Shaping a Minibinder Against a Prohead Protease

A lone tryptophan lies among phenylalanines and tyrosines on the strands that form this binding site, with charged and polar side chains around them. The target is a prohead protease from unclassified Eubacteriales, possibly a single domain of it, and the binder is a helical protein of 92 residues. All structures here are modeled, and every effect on binding is a prediction drawn from them rather than a measurement.

Target sequence: MNIKQIVNDTLSNDEQLTNLIGQNKIWFIKAPATENPFITFFIYDEYGKLYTDDIEEKTEYKVQVDIWSETDYTEIEERVVEVMENNNFTRASAQDFYEDDSNIYHKVLRYNYIKERGR

Starting binder: NSPESLDEILSGGFTFSELLKKLAEYFANMTPEEIPDELGDQLLYTIAPAIYDYIEEKGESFDEFLENNGFSDHPALAEVLEKQYDKLAAQQ

The predicted pose of the binder on its target:
Amino acid sequence: MNIKQIVNDTLSNDEQLTNLIGQNKIWFIKAPATENPFITFFIYDEYGKLYTDDIEEKTEYKVQVDIWSETDYTEIEERVVEVMENNNFTRASAQDFYEDDSNIYHKVLRYNYIKERGR
Amino acid sequence: NSPESLDEILSGGFTFSELLKKLAEYFANMTPEEIPDELGDQLLYTIAPAIYDYIEEKGESFDEFLENNGFSDHPALAEVLEKQYDKLAAQQ
């Protein structure tokens, strides 16, 4: 299973998260026209973590999860954090932004994920 | 060798430096006004924070980031990215 499928399944299979935001609210990179809140995710770095005889045994990915909301997103953020940490994603950083052009809060959560070869 | 689409570039398989170079080539012939339209607000607002994080992790200035990742030949994309970087930095 590739990293995009892993992140999508991790987030979309959690009933508590989908109860908070609704169905069809989790999208790779770009959401279709939908009401907020919604979540997008992005895999923005991929590099070899461990090599044996020039074979990449472990690959590290940097994953960004974006929460988009005009209203309080505290519960959504807390659930995303729990879901990701319970599924072997390691918290790297977090930032809050406001997108003036769209009048929406943008919470950025960053994770590292190590995938083993053949897994 | 077919040109990579934006979706292919953003779907992974690259280091971030390689991804940035491919984005620069994709937008090489577009103006600063055309790039946000082609990319769309969601992608722009998704990619810009990732660049901000990358720059901060390396301890670079924005100008050093441009030099180190080959953006000197891509002034239109550099202008778009600088506007977003300044916006994000002002919110910190």
């Amino acid at each position: 299973m590739n990293i995009k499928q892993i992140v999508n399944d991790t987030l979309s299979n959690d009933e508590q998260l989908t109860n908070l935001i609704g169905q069809n609210k989790i999208w790779f990179i770009k959401a279709p026209a939908t009401e907020n809140p919604f979540i997008t995710f992005f895999i923005y770095d991929e590099y070899g973590k461990l090599y044996t005889d020039d074979i990449e045994e472990k690959t590290e990915y940097k994953v960004q999860v974006d929460i988009w909301s005009e209203t309080d997103y505290t519960e959504i953020e807390e659930r995303v954090v729990e879901v990701m940490e319970n599924n072997n994603f390691t918290r790297a950083s977090a930032q809050d932004f406001y997108e003036d052009d769209s009048n929406i809060y943008h919470k950025v959560l960053r994770y590292n994920y190590i995938k083993e070869r053949g897994r | 060798n077919s040109p990579e689409s934006l979706d292919e570039i953003l779907s992974g398989g690259f280091t971030f430096s390689e991804l940035l170079k491919k984005l620069a080539e994709y937008f090489a012939n577009m103006t600063p006004e055309e790039i946000p339209d082609e990319l769309g607000d969601q992608l722009l607002y998704t990619i810009a924070p990732a660049i901000y994080d990358y720059i901060e992790e390396k301890g670079e200035s924005f100008d050093e980031f441009l030099e180190n990742n080959g953006f000197s030949d891509h002034p239109a994309l550099a202008e778009v990215l600088e506007k977003q970087y300044d916006k994000l930095a002002a919110q910190q």

The binder's fourth helix lies across the strands, flanked by contacts from its first, second and sixth helices. Each variant is made from, and compared with, the best design so far, called the working design. Edits always refer to the binder.

(1) The first variant carries D53E, which is predicted to enhance binding. In helix 4, the aspartate forms a salt bridge with target R110 and a hydrogen bond with target Y44. Glutamate keeps the bridge and rests against Y44 instead. Its extra methylene plausibly lets it reach the arginine more comfortably. D53E enters the working design.

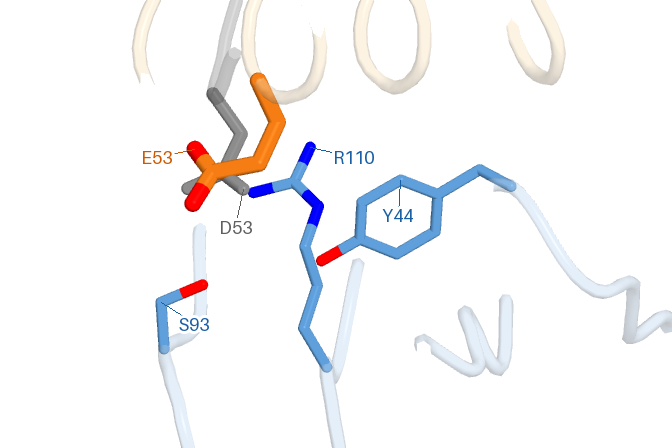
D53E beside target Y44, S93 and R110, with the old side chain in gray, the new one in orange and target residues in blue. Here and below, any dashes link polar atoms that lie close in one sampled model; the text counts only contacts that most of the models share.

(2) If D7E and F16W are introduced, the target is expected to find the binder a far looser partner. Position 7, in helix 1, loses its salt bridge with target K30. In helix 2, tryptophan retains the phenylalanine's contacts with target F42 and Y44 and also reaches D45. The lost bridge or the bulkier ring could be responsible, and neither edit is kept.

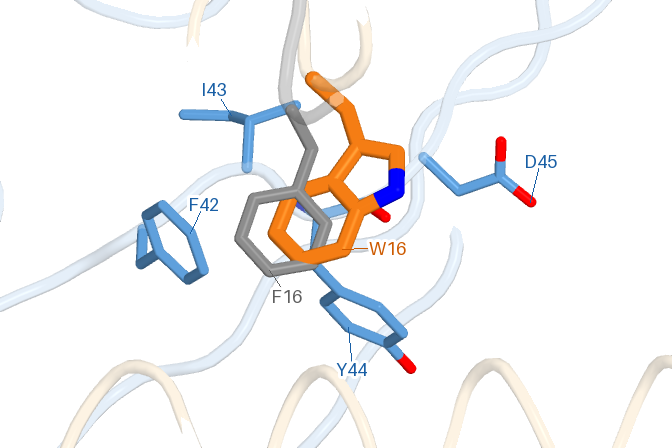
F16W with target F42, I43, Y44 and D45.

(3) Through F16L and Y45M, predicted affinity holds about steady. Leucine still touches target F42 and Y44, and its backbone now hydrogen-bonds to that of Y44. In helix 4, methionine preserves the tyrosine's contacts with target W68 and E99 but, lacking a hydroxyl, loses the bond to D101. A gain may offset a loss, or both may be minor. The working design stands.

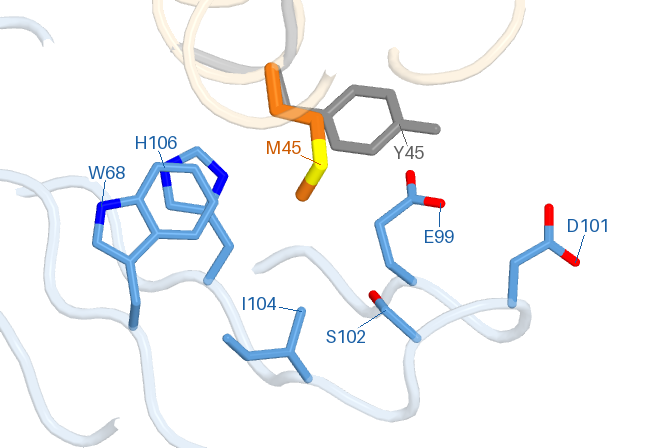
Y45M with target W68, E99, D101 and S102.

(4) The variant with Y54M and L88M has increased computed affinity. Position 54, in helix 4, shifts from target D45 to Y44, while position 88, in helix 6, loses its regular contact with target F97. A flexible, nonpolar methionine may suit the ring of Y44, though the edits are not tested apart. Both are carried forward.

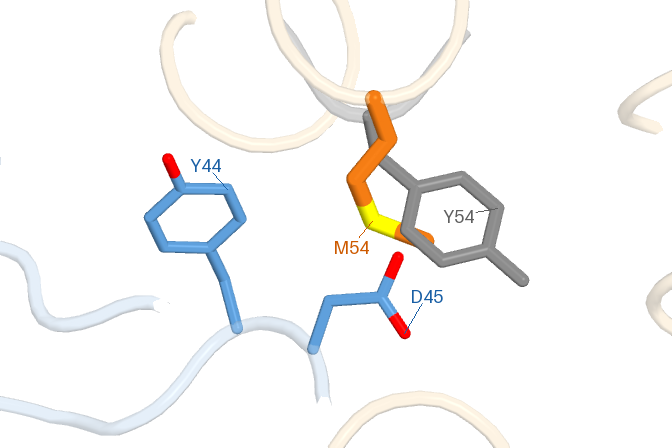
Y54M with target Y44 and D45.

(5) Following F14Y and P49S, the target is predicted to be bound better than by the working design. Neither ring at loop position 14 makes a lasting contact. In helix 4, serine gives up the proline's contact with target F97, keeps the backbone hydrogen bond to R110 and adds a bond to Q64. A small hydroxyl suits this polar spot, and replacing proline may relax the helix, making P49S the likelier contributor. Both edits are adopted.

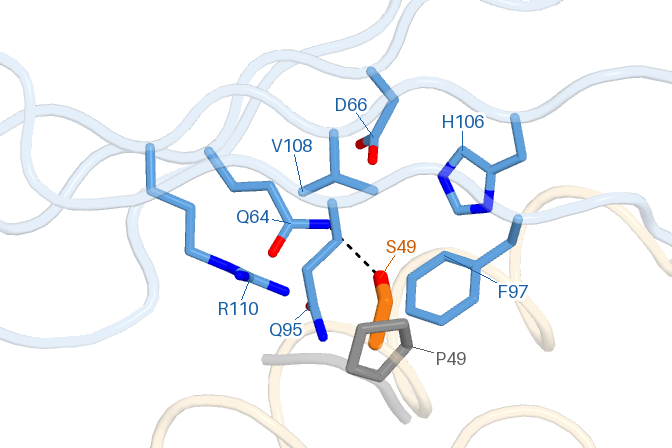
P49S with target Q64, F97, V108 and R110.

(6) Together, Q42P and A50S render the modeled binder far less sticky toward the target. Both lie in helix 4. Proline still meets target F38 and W68 but cannot reproduce the glutamine's hydrogen bonds to the backbone of I29 and A31. Serine gains a bond to target Q64, yet places a polar group against F42 and Y44. Either cost could explain the drop, and the pair is discarded.

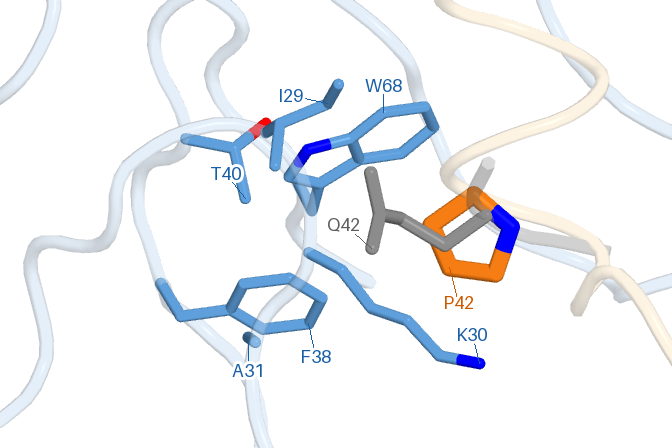
Q42P with target I29, A31, F38 and W68.

(7) For E38L with S49N, the prediction is sharply reduced binding. Position 38, in helix 3, only grazes target K30 before and after, though its negative charge disappears. Asparagine 49 trades the serine's hydrogen bond to target Q64 for an added one to R110 and presses against Q64 and V108. Binder T46 loses contact with target F42, suggesting that the larger side chain unsettles the helix. Neither edit is retained.

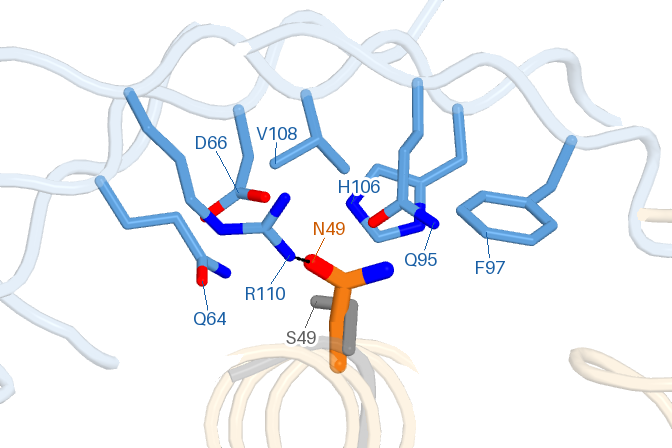
S49N with target Q64, V108 and R110.

(8) With F16L and L43V, the binder is expected to be a tighter partner. Leucine 16 again adds the backbone bond to target Y44 while still touching F42. In helix 4, the shorter valine moves from target I29 to K30, and binder D7 regains its salt bridge with K30, lost in variant 5. The smaller side chains may let the backbones approach, but F16L brought no net gain in variant 3, so the credit stays shared. Both join the working design.

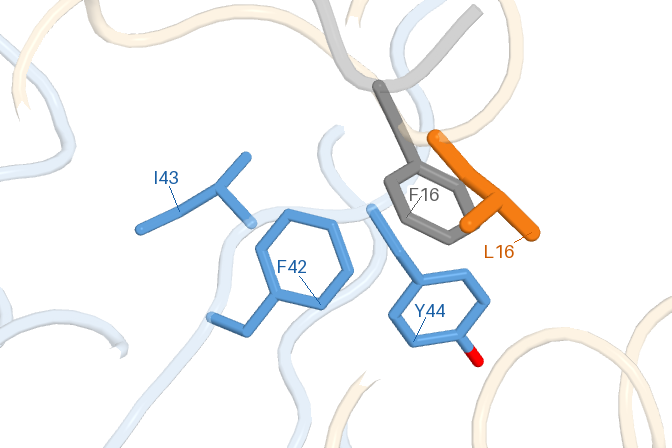
F16L with target F42, I43 and Y44.

(9) When the binder is modified through L19M and V43A, its computed affinity falls. Methionine 19, in helix 2, keeps the contact with target F42 and extends to I29. Alanine 43 only brushes target I29 and K30, and binder Q42 loses its hold on W68 and the I29 backbone. Alanine may be too small to support this region, although methionine could also disturb it. The working design is unchanged.

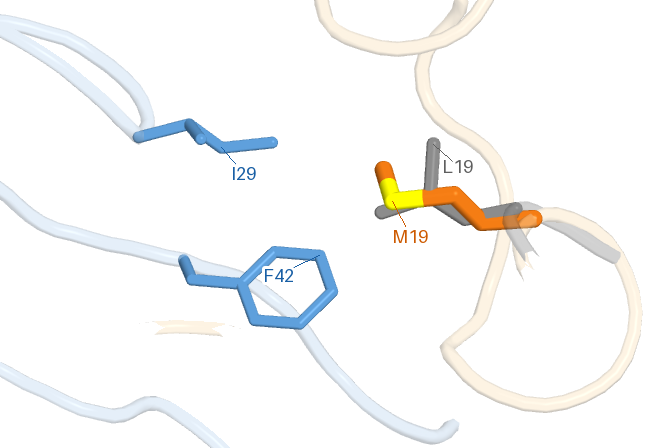
L19M with target I29 and F42.

(10) The variant combining V43L and S49N shows decreased predicted affinity. Leucine reaches target I29 as well as K30, but the salt bridge from binder D7 to K30 disappears. Asparagine again forfeits the hydrogen bond to target Q64, now lying against H106 and V108 and leaving F97. Its recurrence in weaker variants suggests a poor fit, though it is never tested alone. Both edits are dropped.

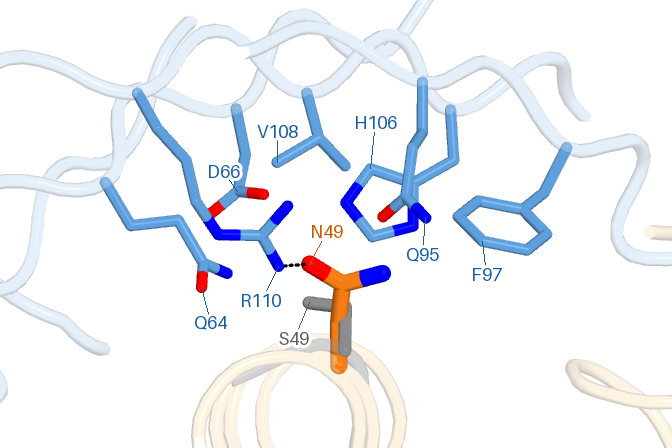
S49N with target Q64, F97, H106, V108 and R110.

(11) After Y45A and E57Q, the target should be bound about as well as before, according to the model. Alanine still touches target W68 and E99 but loses the tyrosine's hydrogen bond to S102. Neutral glutamine at 57, in helix 4, gives up the salt bridge with target K62. These polar links appear dispensable, perhaps because water replaces them readily. Neither edit is adopted.

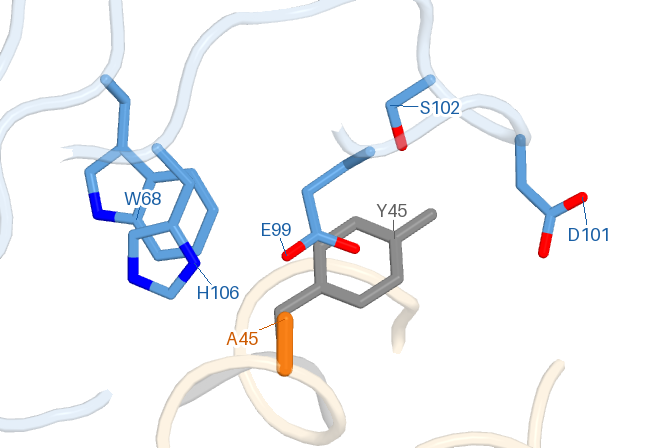
Y45A with target W68, E99 and S102.

(12) Y52R and E57D leave the binder less sticky in the prediction. The tyrosine, in helix 4, rests against target Q95, whereas arginine only skims Q95 and F97. The shorter aspartate no longer bridges to target K62. Since that bridge seemed expendable in variant 11, losing the ring is the more plausible cause. The pair is set aside.

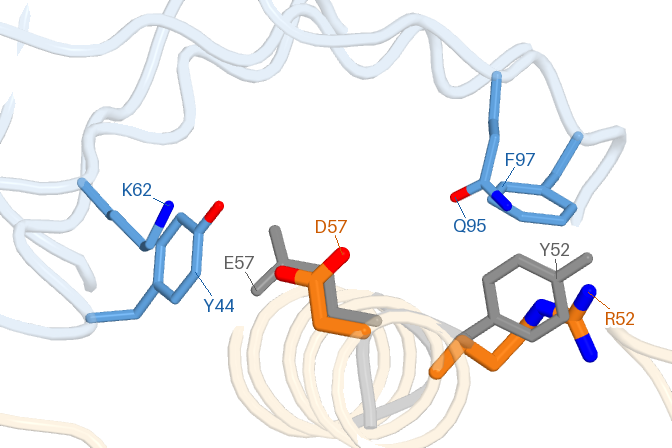
Y52R and E57D with target Y44, K62, Q95 and F97.

(13) Y45H with Q91M is predicted to do little to binding. Histidine keeps the contacts with target W68 and E99 and hydrogen-bonds to D101 instead of S102. In helix 6, methionine exchanges the glutamine's bond to the backbone of target Y98 for contact with F97 and Y98. The trades appear roughly even, and the working design remains.

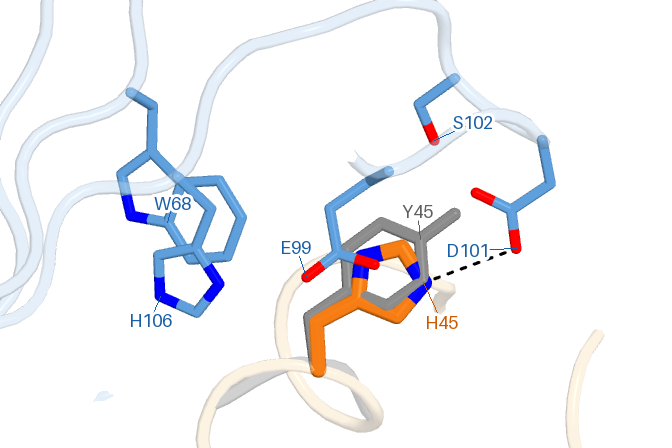
Y45H with target W68, E99, D101 and S102.

(14) Given Y14W and E57D, the target is expected to find an essentially unchanged partner. Either ring at 14 makes only glancing contact with target F42 and I43. Aspartate again loses the bridge to target K62, here without evident cost, which strengthens the suspicion on Y52R in variant 12. Neither edit is kept.

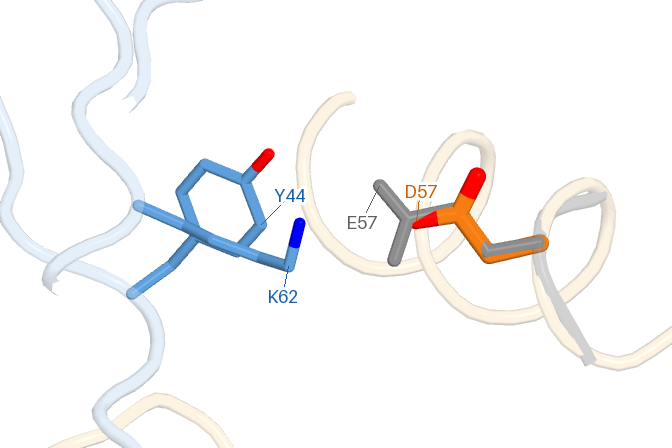
E57D with target Y44 and K62.

(15) With D41Q, modeled affinity stays about level. This helix 4 aspartate hardly reaches target S102, and glutamine is similarly remote from D101 and S102. Removing a negative charge near an acidic loop might be expected to help, but the position seems too peripheral. The edit is not carried forward.

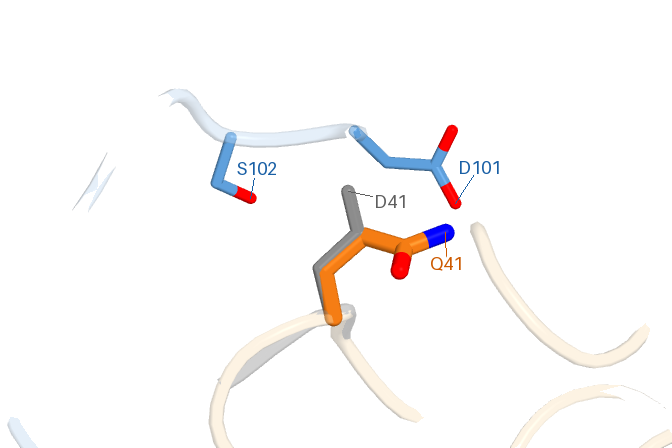
D41Q with target D101 and S102.

(16) The variant bearing A50H and Q91F has greatly decreased predicted affinity. Alanine fits against target F42 and Y44, whereas histidine touches only Y44, and binder L10 and T15 also lose contacts. Phenylalanine 91 gives up the bond to the backbone of target Y98 and lies along D96, F97 and Y98. Because losing that bond was tolerated in variant 13, crowding at 50 is the likelier cause. Both edits are rejected.

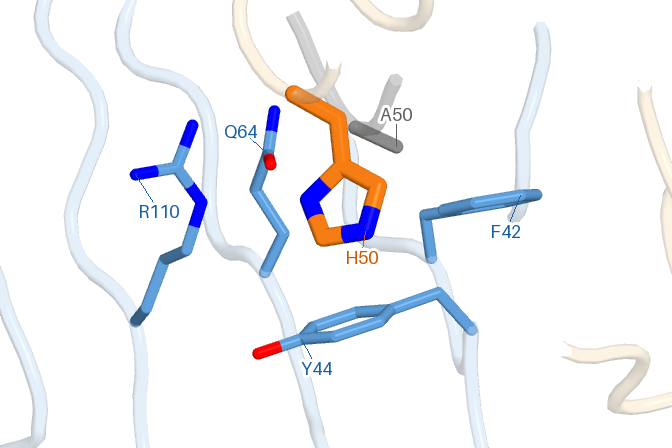
A50H with target F42, Y44, Q64 and R110.

The best design overall is variant 8, which carries F14Y, F16L, L43V, P49S, D53E, Y54M and L88M. It is predicted to bind far better than the starting design, with a confidently modeled interface.

Final binder: NSPESLDEILSGGYTLSELLKKLAEYFANMTPEEIPDELGDQVLYTIASAIYEMIEEKGESFDEFLENNGFSDHPALAEVLEKQYDKMAAQQ

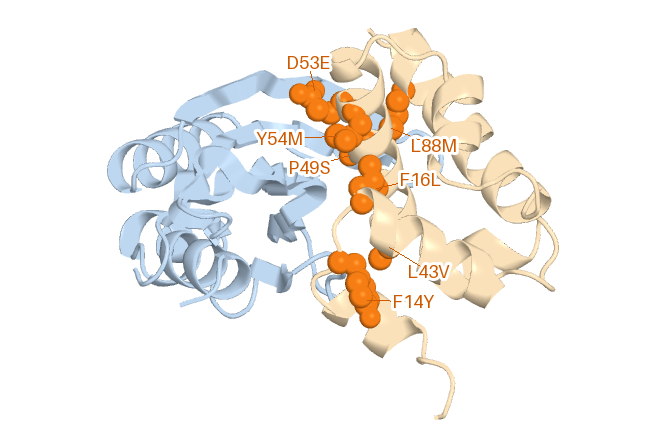
The final complex, with the target in pale blue, the binder in pale orange and side chains that differ from the start as orange spheres.

The predictions favor a binder that covers target F42 and Y44 with modest nonpolar side chains: leucine at 16 and 19, alanine at 50 and methionine at 54. Around these, they favor glutamate at 53 for target R110, serine at 49 for Q64, glutamine at 42 for the I29 and A31 backbone, and tyrosine at 52 against Q95. Near target K30, they favor valine at 43 and aspartate at 7. Binder positions 14, 41, 45 and 57 appear more tolerant. Most of these preferences are inferred from paired edits, as are the changes the predictions discourage: tryptophan at 16, proline at 42, asparagine at 49, arginine at 52, and anything larger or more polar than alanine at 50.